# Editing an antibody Fv against an OsmC family protein

Target, an OsmC family protein from Actinomycetes: MRADFTGAHLLHLAAAGCVLNDLYREAGPLGITLDGVRVTARGGFDEGWASTGIVYSVELDTAASAQEQQALVERVDEVAEIPRALRVGTRVERR

Starting Fv: VH: EVQLVESGGGLVQPGGSLRLSCAASGFTFSDFRMHWVRQATGKGLEWVSGILNPSNIQYPDSVKGRFTISRENAKNSLYLQMNSLRAGDTAVYYCARPLQEEDGTRVIKPVWGQGTTVTVSS VL: DIQMTQSPSTLSASVGDRVTITCRASQSVIKLLAWYQQKPGKAPKLLIYKASSLLSGVPSRFSGSGSGTEFTLTISSLQPDDFATYYCKQTYKGYTFGQGTKVEIK

This is the structural model for those sequences.
Amino acid sequence: MRADFTGAHLLHLAAAGCVLNDLYREAGPLGITLDGVRVTARGGFDEGWASTGIVYSVELDTAASAQEQQALVERVDEVAEIPRALRVGTRVERR
Amino acid sequence: EVQLVESGGGLVQPGGSLRLSCAASGFTFSDFRMHWVRQATGKGLEWVSGILNPSNIQYPDSVKGRFTISRENAKNSLYLQMNSLRAGDTAVYYCARPLQEEDGTRVIKPVWGQGTTVTVSS
Amino acid sequence: DIQMTQSPSTLSASVGDRVTITCRASQSVIKLLAWYQQKPGKAPKLLIYKASSLLSGVPSRFSGSGSGTEFTLTISSLQPDDFATYYCKQTYKGYTFGQGTKVEIK
């Protein structure tokens, strides 16, 4: 198989995609309506081909208050399953 | 501007201790593995320690058990505690941020400090 | 620890010469090998990483090859700026530098 993206892109996409899905899932119980969501993820690899960590960011389009948005993103960071699986081997941090 | 500035070098007797510090600026310190590398006058380079986080620390056999690397990400600072010093530990000690590849394609170039001199002598 | 042995230890050459420096590892390091240049009183400068990838800004006369336990750095046409000491470094398990190769003017 040939692709225009690397294994690193797929790894980071998996983290971002999981966070994206979980933002919609967790917003409902919190009474938050999301009009749009953007999640980006990136990370580095050192000279030994080991991950140096994964960083992701979340942008929300919503009428929810800043406090409600913070509660949502913190909850998702806690429960999201792909970040949790990855944290066994590397840091996954929301910024 | 990315900078690494070492301090804490000096003259110490064999068996003594020193603590080196490295102040980092101009980059997100917590994203990078950091290293100490030393070089005795007229000699080659020798890697001394590396750290990503408290669970990911490496030493060569020559210093294992005597040196302890640590970092304080909130202070952008890297440290090297050196105990049981020997004449063979006399060198310039460099703090280094190694090469890193972001997202598998973008290269972030390495950076070295100017070094701090440790002299172990009676 | 992985041992890295460079040869030669010292090399005399003239401007324009093709220069080859070798580095041997005590065990396979795959392609996780870097080449550094160092001039007196200065910190080392990275030239090549992953055995053969040239760092941006490094002149194209520098090239690297090899894998496993045997690696080479080649300078296709030596320039005055290239008289320096060169180190290989494995990055597979911790770091290990070779002992260095000094390239001197003949």

Numbering runs sequentially along each chain, without an antibody scheme. All structures and binding outcomes here were computed, and none came from an assay.

The site centred on the target stretch from R42 to T52, where a strand led into a loop carrying D46, E47 and W49. Heavy-chain E101 and D103, in CDR-H3, paired backbone to backbone with that strand, while heavy-chain E102 formed a salt bridge with target R42. Heavy-chain R33 and light-chain K89 met the loop's acids, and light-chain I30, L32 and K50 lay against its tryptophan. Heavy-chain D31 reached a basic patch formed by target R91 and R95.

Each variant was built on the best design so far, called the reference, and compared with it.

## Heavy-chain D31M/L99V

The predicted verdict on heavy-chain D31M/L99V was a large loss. In CDR-H1, methionine kept the backbone hydrogen bond to target T52 but traded the salt bridges with R91 and R95 for packing against G53 and V55. In CDR-H3, valine touched target E47 as leucine had. Lost charge pairing seemed the likelier cause, although the edits were not separated, and neither was kept.

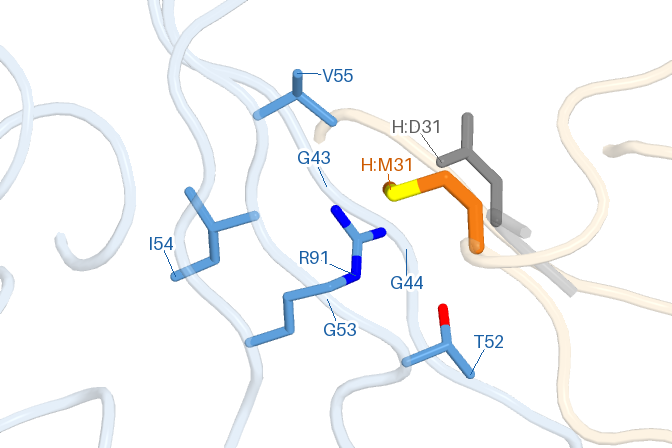
Heavy-chain D31M near target T52, G53, V55 and R91, with the old side chain gray, the new one orange and target residues blue. Here and below, any dashes link polar atoms that lie close in one sampled model; the text follows the consensus of the predictions, so the two can differ.

## Heavy-chain D31W/light-chain L32H

The modelled affinity conferred by heavy-chain D31W/light-chain L32H trailed far behind that of the reference. Tryptophan leaned on target V55 but offered the two arginines no negative charge. The CDR-L1 histidine stayed against target W49, lost G48 and hydrogen-bonded to the E47 backbone. The new contacts apparently could not replace the old, and both edits were dropped.

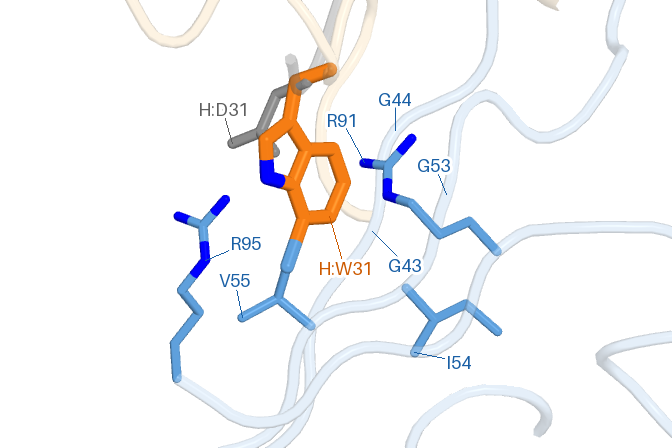
Heavy-chain D31W with target V55, R91 and R95.

## Heavy-chain D31S/light-chain K89H

Following heavy-chain D31S/light-chain K89H, the target was predicted to be bound far more weakly than by the reference, which stayed in place. Both edits removed a salt-bridging charge, the aspartate facing target R91 and R95 and the CDR-L3 lysine facing target E47. The complex could not be modelled reliably, so the new contacts were unknown.

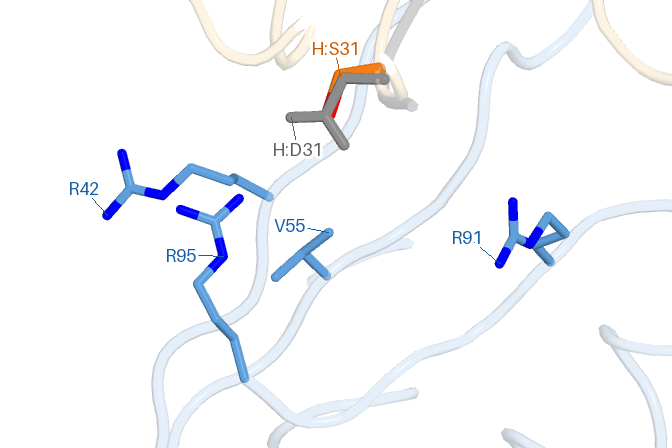
Heavy-chain D31S with target R42, V55, R91 and R95.

## Heavy-chain L52Y/Q100F

Computed affinity after heavy-chain L52Y/Q100F fell sharply relative to the reference, and the pair was discarded. The CDR-H2 leucine had rested against target T52, while the CDR-H3 glutamine had touched G44 and T52 and hydrogen-bonded to the latter. Two aromatic rings may have crowded this spot, but there was no trustworthy bound structure to check.

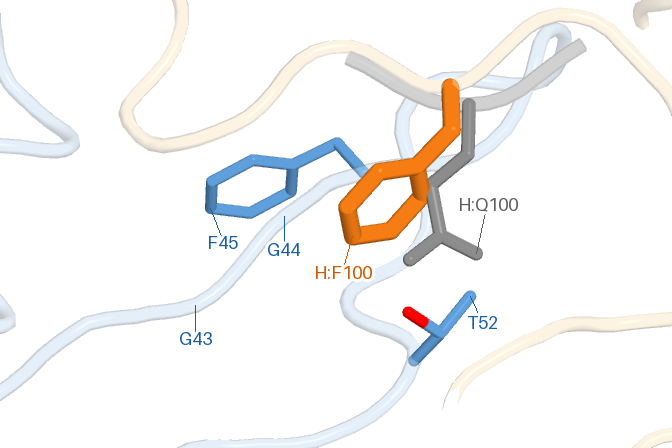
Heavy-chain Q100F with target G43, G44, F45 and T52.

## Heavy-chain R106E/light-chain Y95R

In silico, the affinity of heavy-chain R106E/light-chain Y95R improved over the reference. The CDR-L3 tyrosine had hydrogen-bonded to target E47, whereas arginine lay against E47 and formed salt bridges with both D46 and E47. Its long, positively charged side chain suited these adjacent acids. Elsewhere, heavy-chain D103 gained contact with target H9, and heavy-chain L99 lost its packing against E47.

Heavy-chain position 106 had no consistent target contact before or after. That made the new arginine the plausible contributor, though an indirect effect of R106E remained possible. Both edits entered the reference.

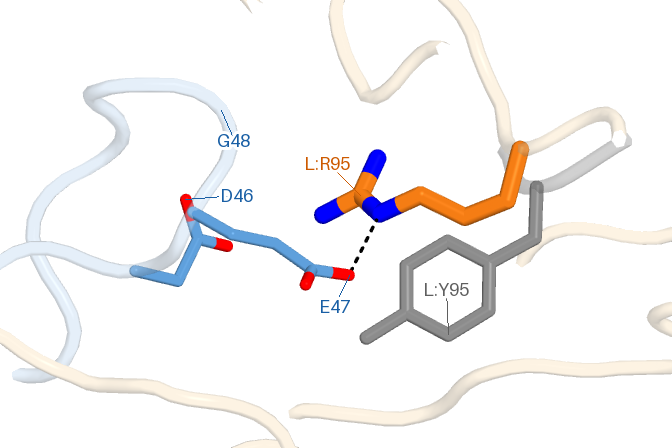
Light-chain Y95R with target D46, E47 and G48.

## Heavy-chain H35K/E102L

Heavy-chain H35K/E102L made the binder less sticky than the reference in the prediction. Position 35, in CDR-H1, only grazed target E47 with either side chain. Leucine at 102 settled against target R42 and G43 but gave up the R42 salt bridge, probably a poor exchange beside a charged residue. Neither edit was retained.

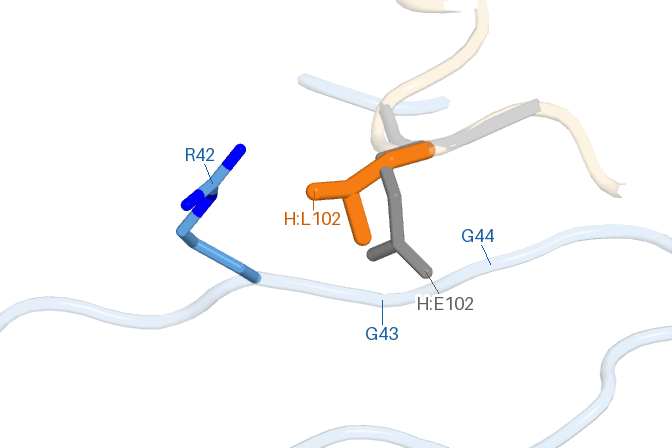
Heavy-chain E102L with target R42, G43 and G44.

## Heavy-chain D31G/P98Y

For heavy-chain D31G/P98Y, the computed verdict was a loss. Glycine preserved the backbone bond to target T52 but lost the salt bridges, which in this reference reached R42 as well as R91 and R95. Tyrosine in CDR-H3 contacted target E47, as proline had. Heavy-chain Q100 picked up target F45, and heavy-chain D103 lost its packing with H9. The missing carboxylate was again a reasonable suspect, and the reference stood.

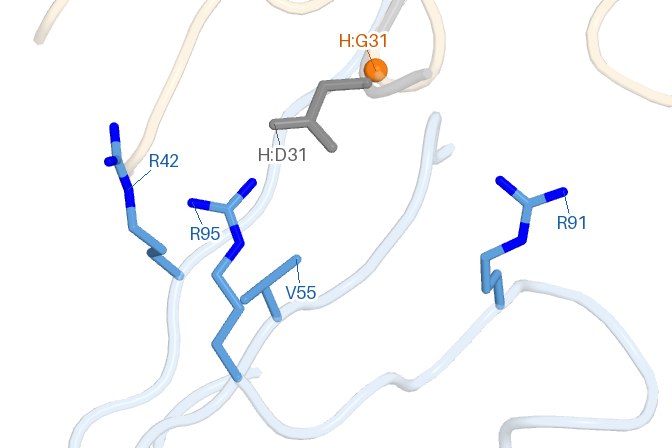
Heavy-chain D31G with target R42, R91 and R95.

## Heavy-chain T28I

The predicted affinity conferred by heavy-chain T28I roughly equalled that of the reference. Threonine and isoleucine both merely brushed target R95, so this CDR-H1 position seemed too peripheral for the swap to matter. The edit was not kept.

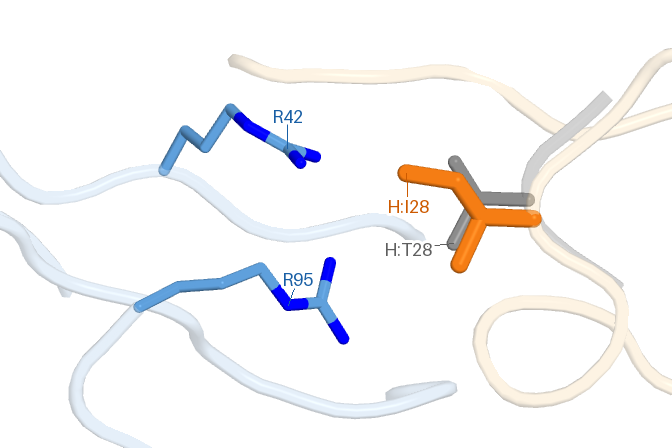
Heavy-chain T28I with target R42 and R95.

## Heavy-chain S30I

Following heavy-chain S30I, the target was expected to be bound better than by the reference. This CDR-H1 position exchanged a hydrogen bond to target R95 for packing against R91, and heavy-chain R33 gained packing with target D46. Arginine has a nonpolar stem, and covering part of it may have been worth more than a hydrogen bond that water could also supply. S30I was carried forward.

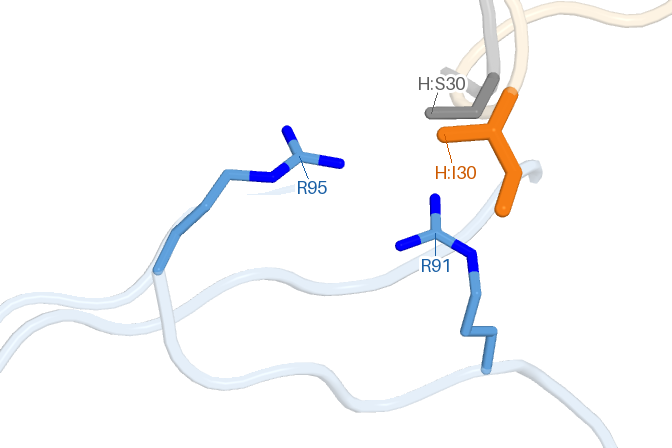
Heavy-chain S30I with target R91 and R95.

## Heavy-chain G104H/light-chain K50N

Modelled affinity after heavy-chain G104H/light-chain K50N stayed at about the reference level. The CDR-H3 glycine had scarcely reached target A8, while histidine lay against A8 and F45. The CDR-L2 asparagine kept lysine's contact with target W49 and added a hydrogen bond to it. The contacts did not explain why these additions brought no benefit, and the pair was left out.

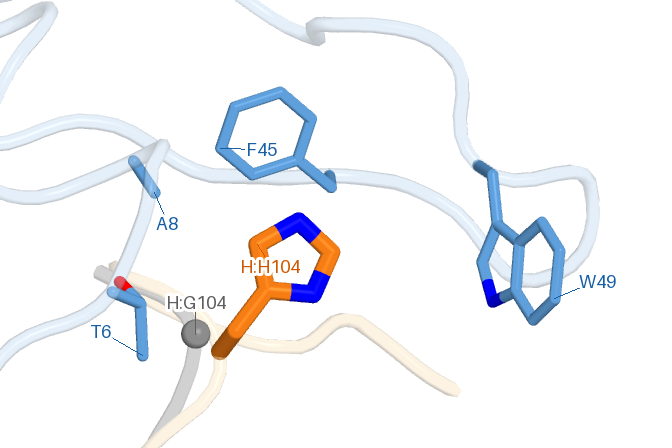
Heavy-chain G104H with target A8, F45 and W49.

## Heavy-chain E101M

In silico, the heavy-chain E101M variant's affinity was on par with the reference. Position 101 bonded to target F45 backbone to backbone, which methionine also managed, so the acid appeared dispensable. Heavy-chain P98 lost its contact with target E47 at no evident cost. The reference kept glutamate.

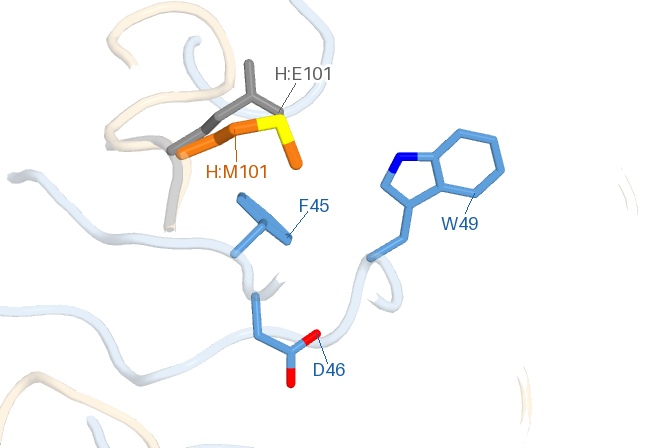
Heavy-chain E101M with target F45, D46 and W49.

## Heavy-chain Q100L/E101V

Heavy-chain Q100L/E101V left the binder with a weaker predicted hold than the reference. Leucine touched target G44, F45, D46 and T52 but could not make glutamine's hydrogen bond to T52. Valine kept the backbone bond to F45. Other heavy-chain contacts disappeared too: R33 packing with D46, D103 packing with H9, and the L99 backbone bond to E47.

The tolerance of methionine at 101 pointed toward Q100L, although a branched valine could itself have strained the loop. Both edits were dropped.

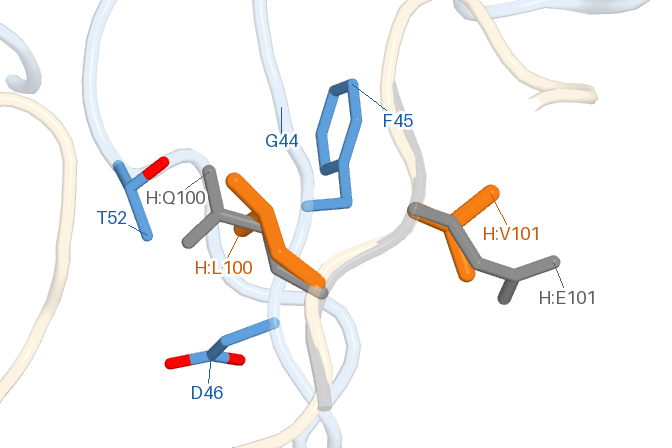
Heavy-chain Q100L/E101V with target G44, F45, D46 and T52.

## Heavy-chain L99R

The predicted verdict on heavy-chain L99R was neutral. Arginine only skimmed target D46 and E47, forming no salt bridge, and the position's backbone bond to E47 was lost. Heavy-chain D103 also lost a backbone hydrogen bond to target H9, and light-chain R95 its packing against E47. Simply placing a positive charge near the acids was apparently not enough, and leucine stayed.

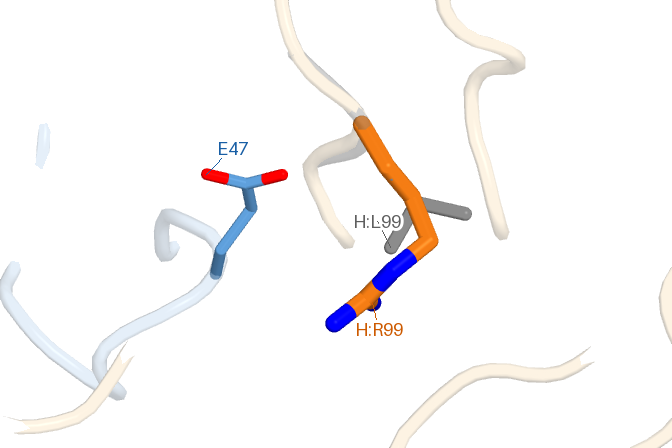
Heavy-chain L99R with target E47.

## Heavy-chain L52I/L99Y

The computed affinity conferred by heavy-chain L52I/L99Y exceeded that of the reference. Isoleucine kept leucine's contact with target T52, while tyrosine lay against E47 in place of the earlier backbone bond. Heavy-chain I30 gained a backbone hydrogen bond to target R91, and heavy-chain Q100 lost contact with G44. A subtly better fit was plausible, but neither edit could be credited alone. Both joined the reference.

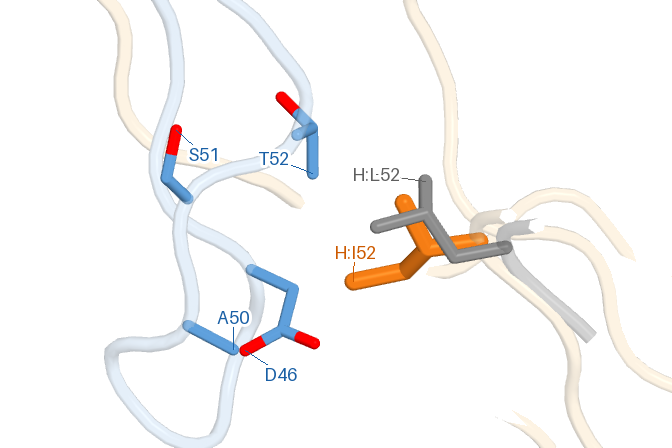
Heavy-chain L52I with target D46, A50, S51 and T52.

## Heavy-chain D31A

Following heavy-chain D31A, the target was predicted to be bound less well than by the reference. Alanine retained the backbone bond to target T52 and removed a close approach between like charges at E93, but forfeited the R91 and R95 salt bridges. As a lone edit, it gave the cleanest evidence that those bridges probably outweighed the repulsion. Aspartate stayed.

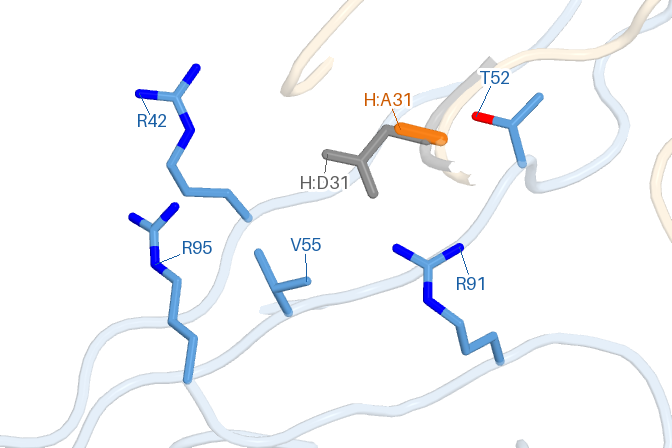
Heavy-chain D31A with target T52, R91 and R95.

## Heavy-chain D31M/E102Q

Predicted affinity after heavy-chain D31M/E102Q dropped far below the reference. Methionine again lay against target G53 and V55 instead of pairing with R91 and R95. Glutamine touched target G43 without the R42 salt bridge, and heavy-chain I30 lost its backbone bond to R91. Removing both acids may have compounded the cost, and the variant was discarded.

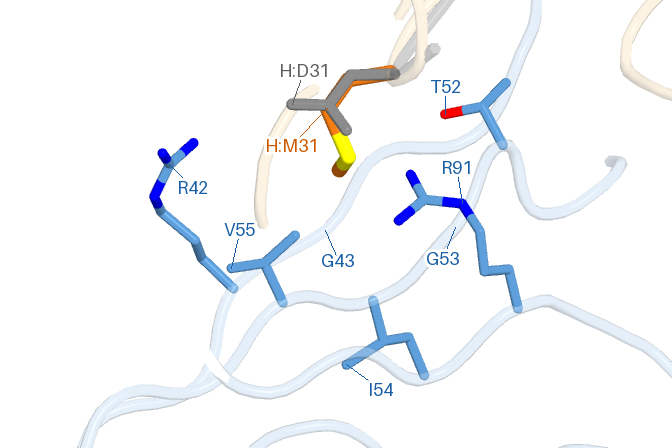
Heavy-chain D31M with target R42, G53, V55 and R91.

## The resulting design

The best design carried heavy-chain S30I/L52I/L99Y/R106E and light-chain Y95R, and was predicted to bind far better than the starting Fv, with a confidently modelled interface.

Its sequence: VH: EVQLVESGGGLVQPGGSLRLSCAASGFTFIDFRMHWVRQATGKGLEWVSGIINPSNIQYPDSVKGRFTISRENAKNSLYLQMNSLRAGDTAVYYCARPYQEEDGTEVIKPVWGQGTTVTVSS VL: DIQMTQSPSTLSASVGDRVTITCRASQSVIKLLAWYQQKPGKAPKLLIYKASSLLSGVPSRFSGSGSGTEFTLTISSLQPDDFATYYCKQTYKGRTFGQGTKVEIK

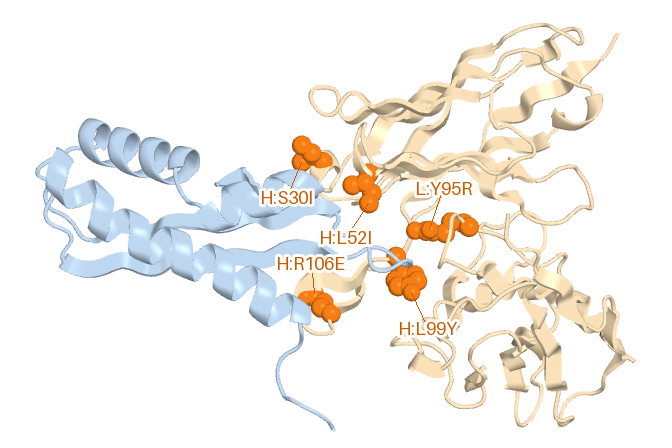
The whole final complex, with the target pale blue, the binder pale orange and side chains that differ from the start as orange spheres.

## What this target wants from a binder

The predictions favored matched charges. Aspartate at heavy-chain 31, facing target R91 and R95, had the strongest support, since every variant replacing it fared worse. Paired edits also suggested glutamate at heavy-chain 102 for target R42, and arginine at light-chain 95 for target D46 and E47, alongside the existing heavy-chain R33 and light-chain K89.

Around those charges, the predictions favored isoleucine at heavy-chain 30 and, as a pair, isoleucine at 52 and tyrosine at 99. The best design also preserved the heavy-chain Q100 hydrogen bond to target T52, the CDR-H3 backbone pairing with target G43 and F45, and the light-chain packing around target W49.

The changes to avoid were those that traded a salt bridge for nonpolar contact or put a hydrophobic residue at heavy-chain 100. Extra contacts alone did not reliably improve predicted binding.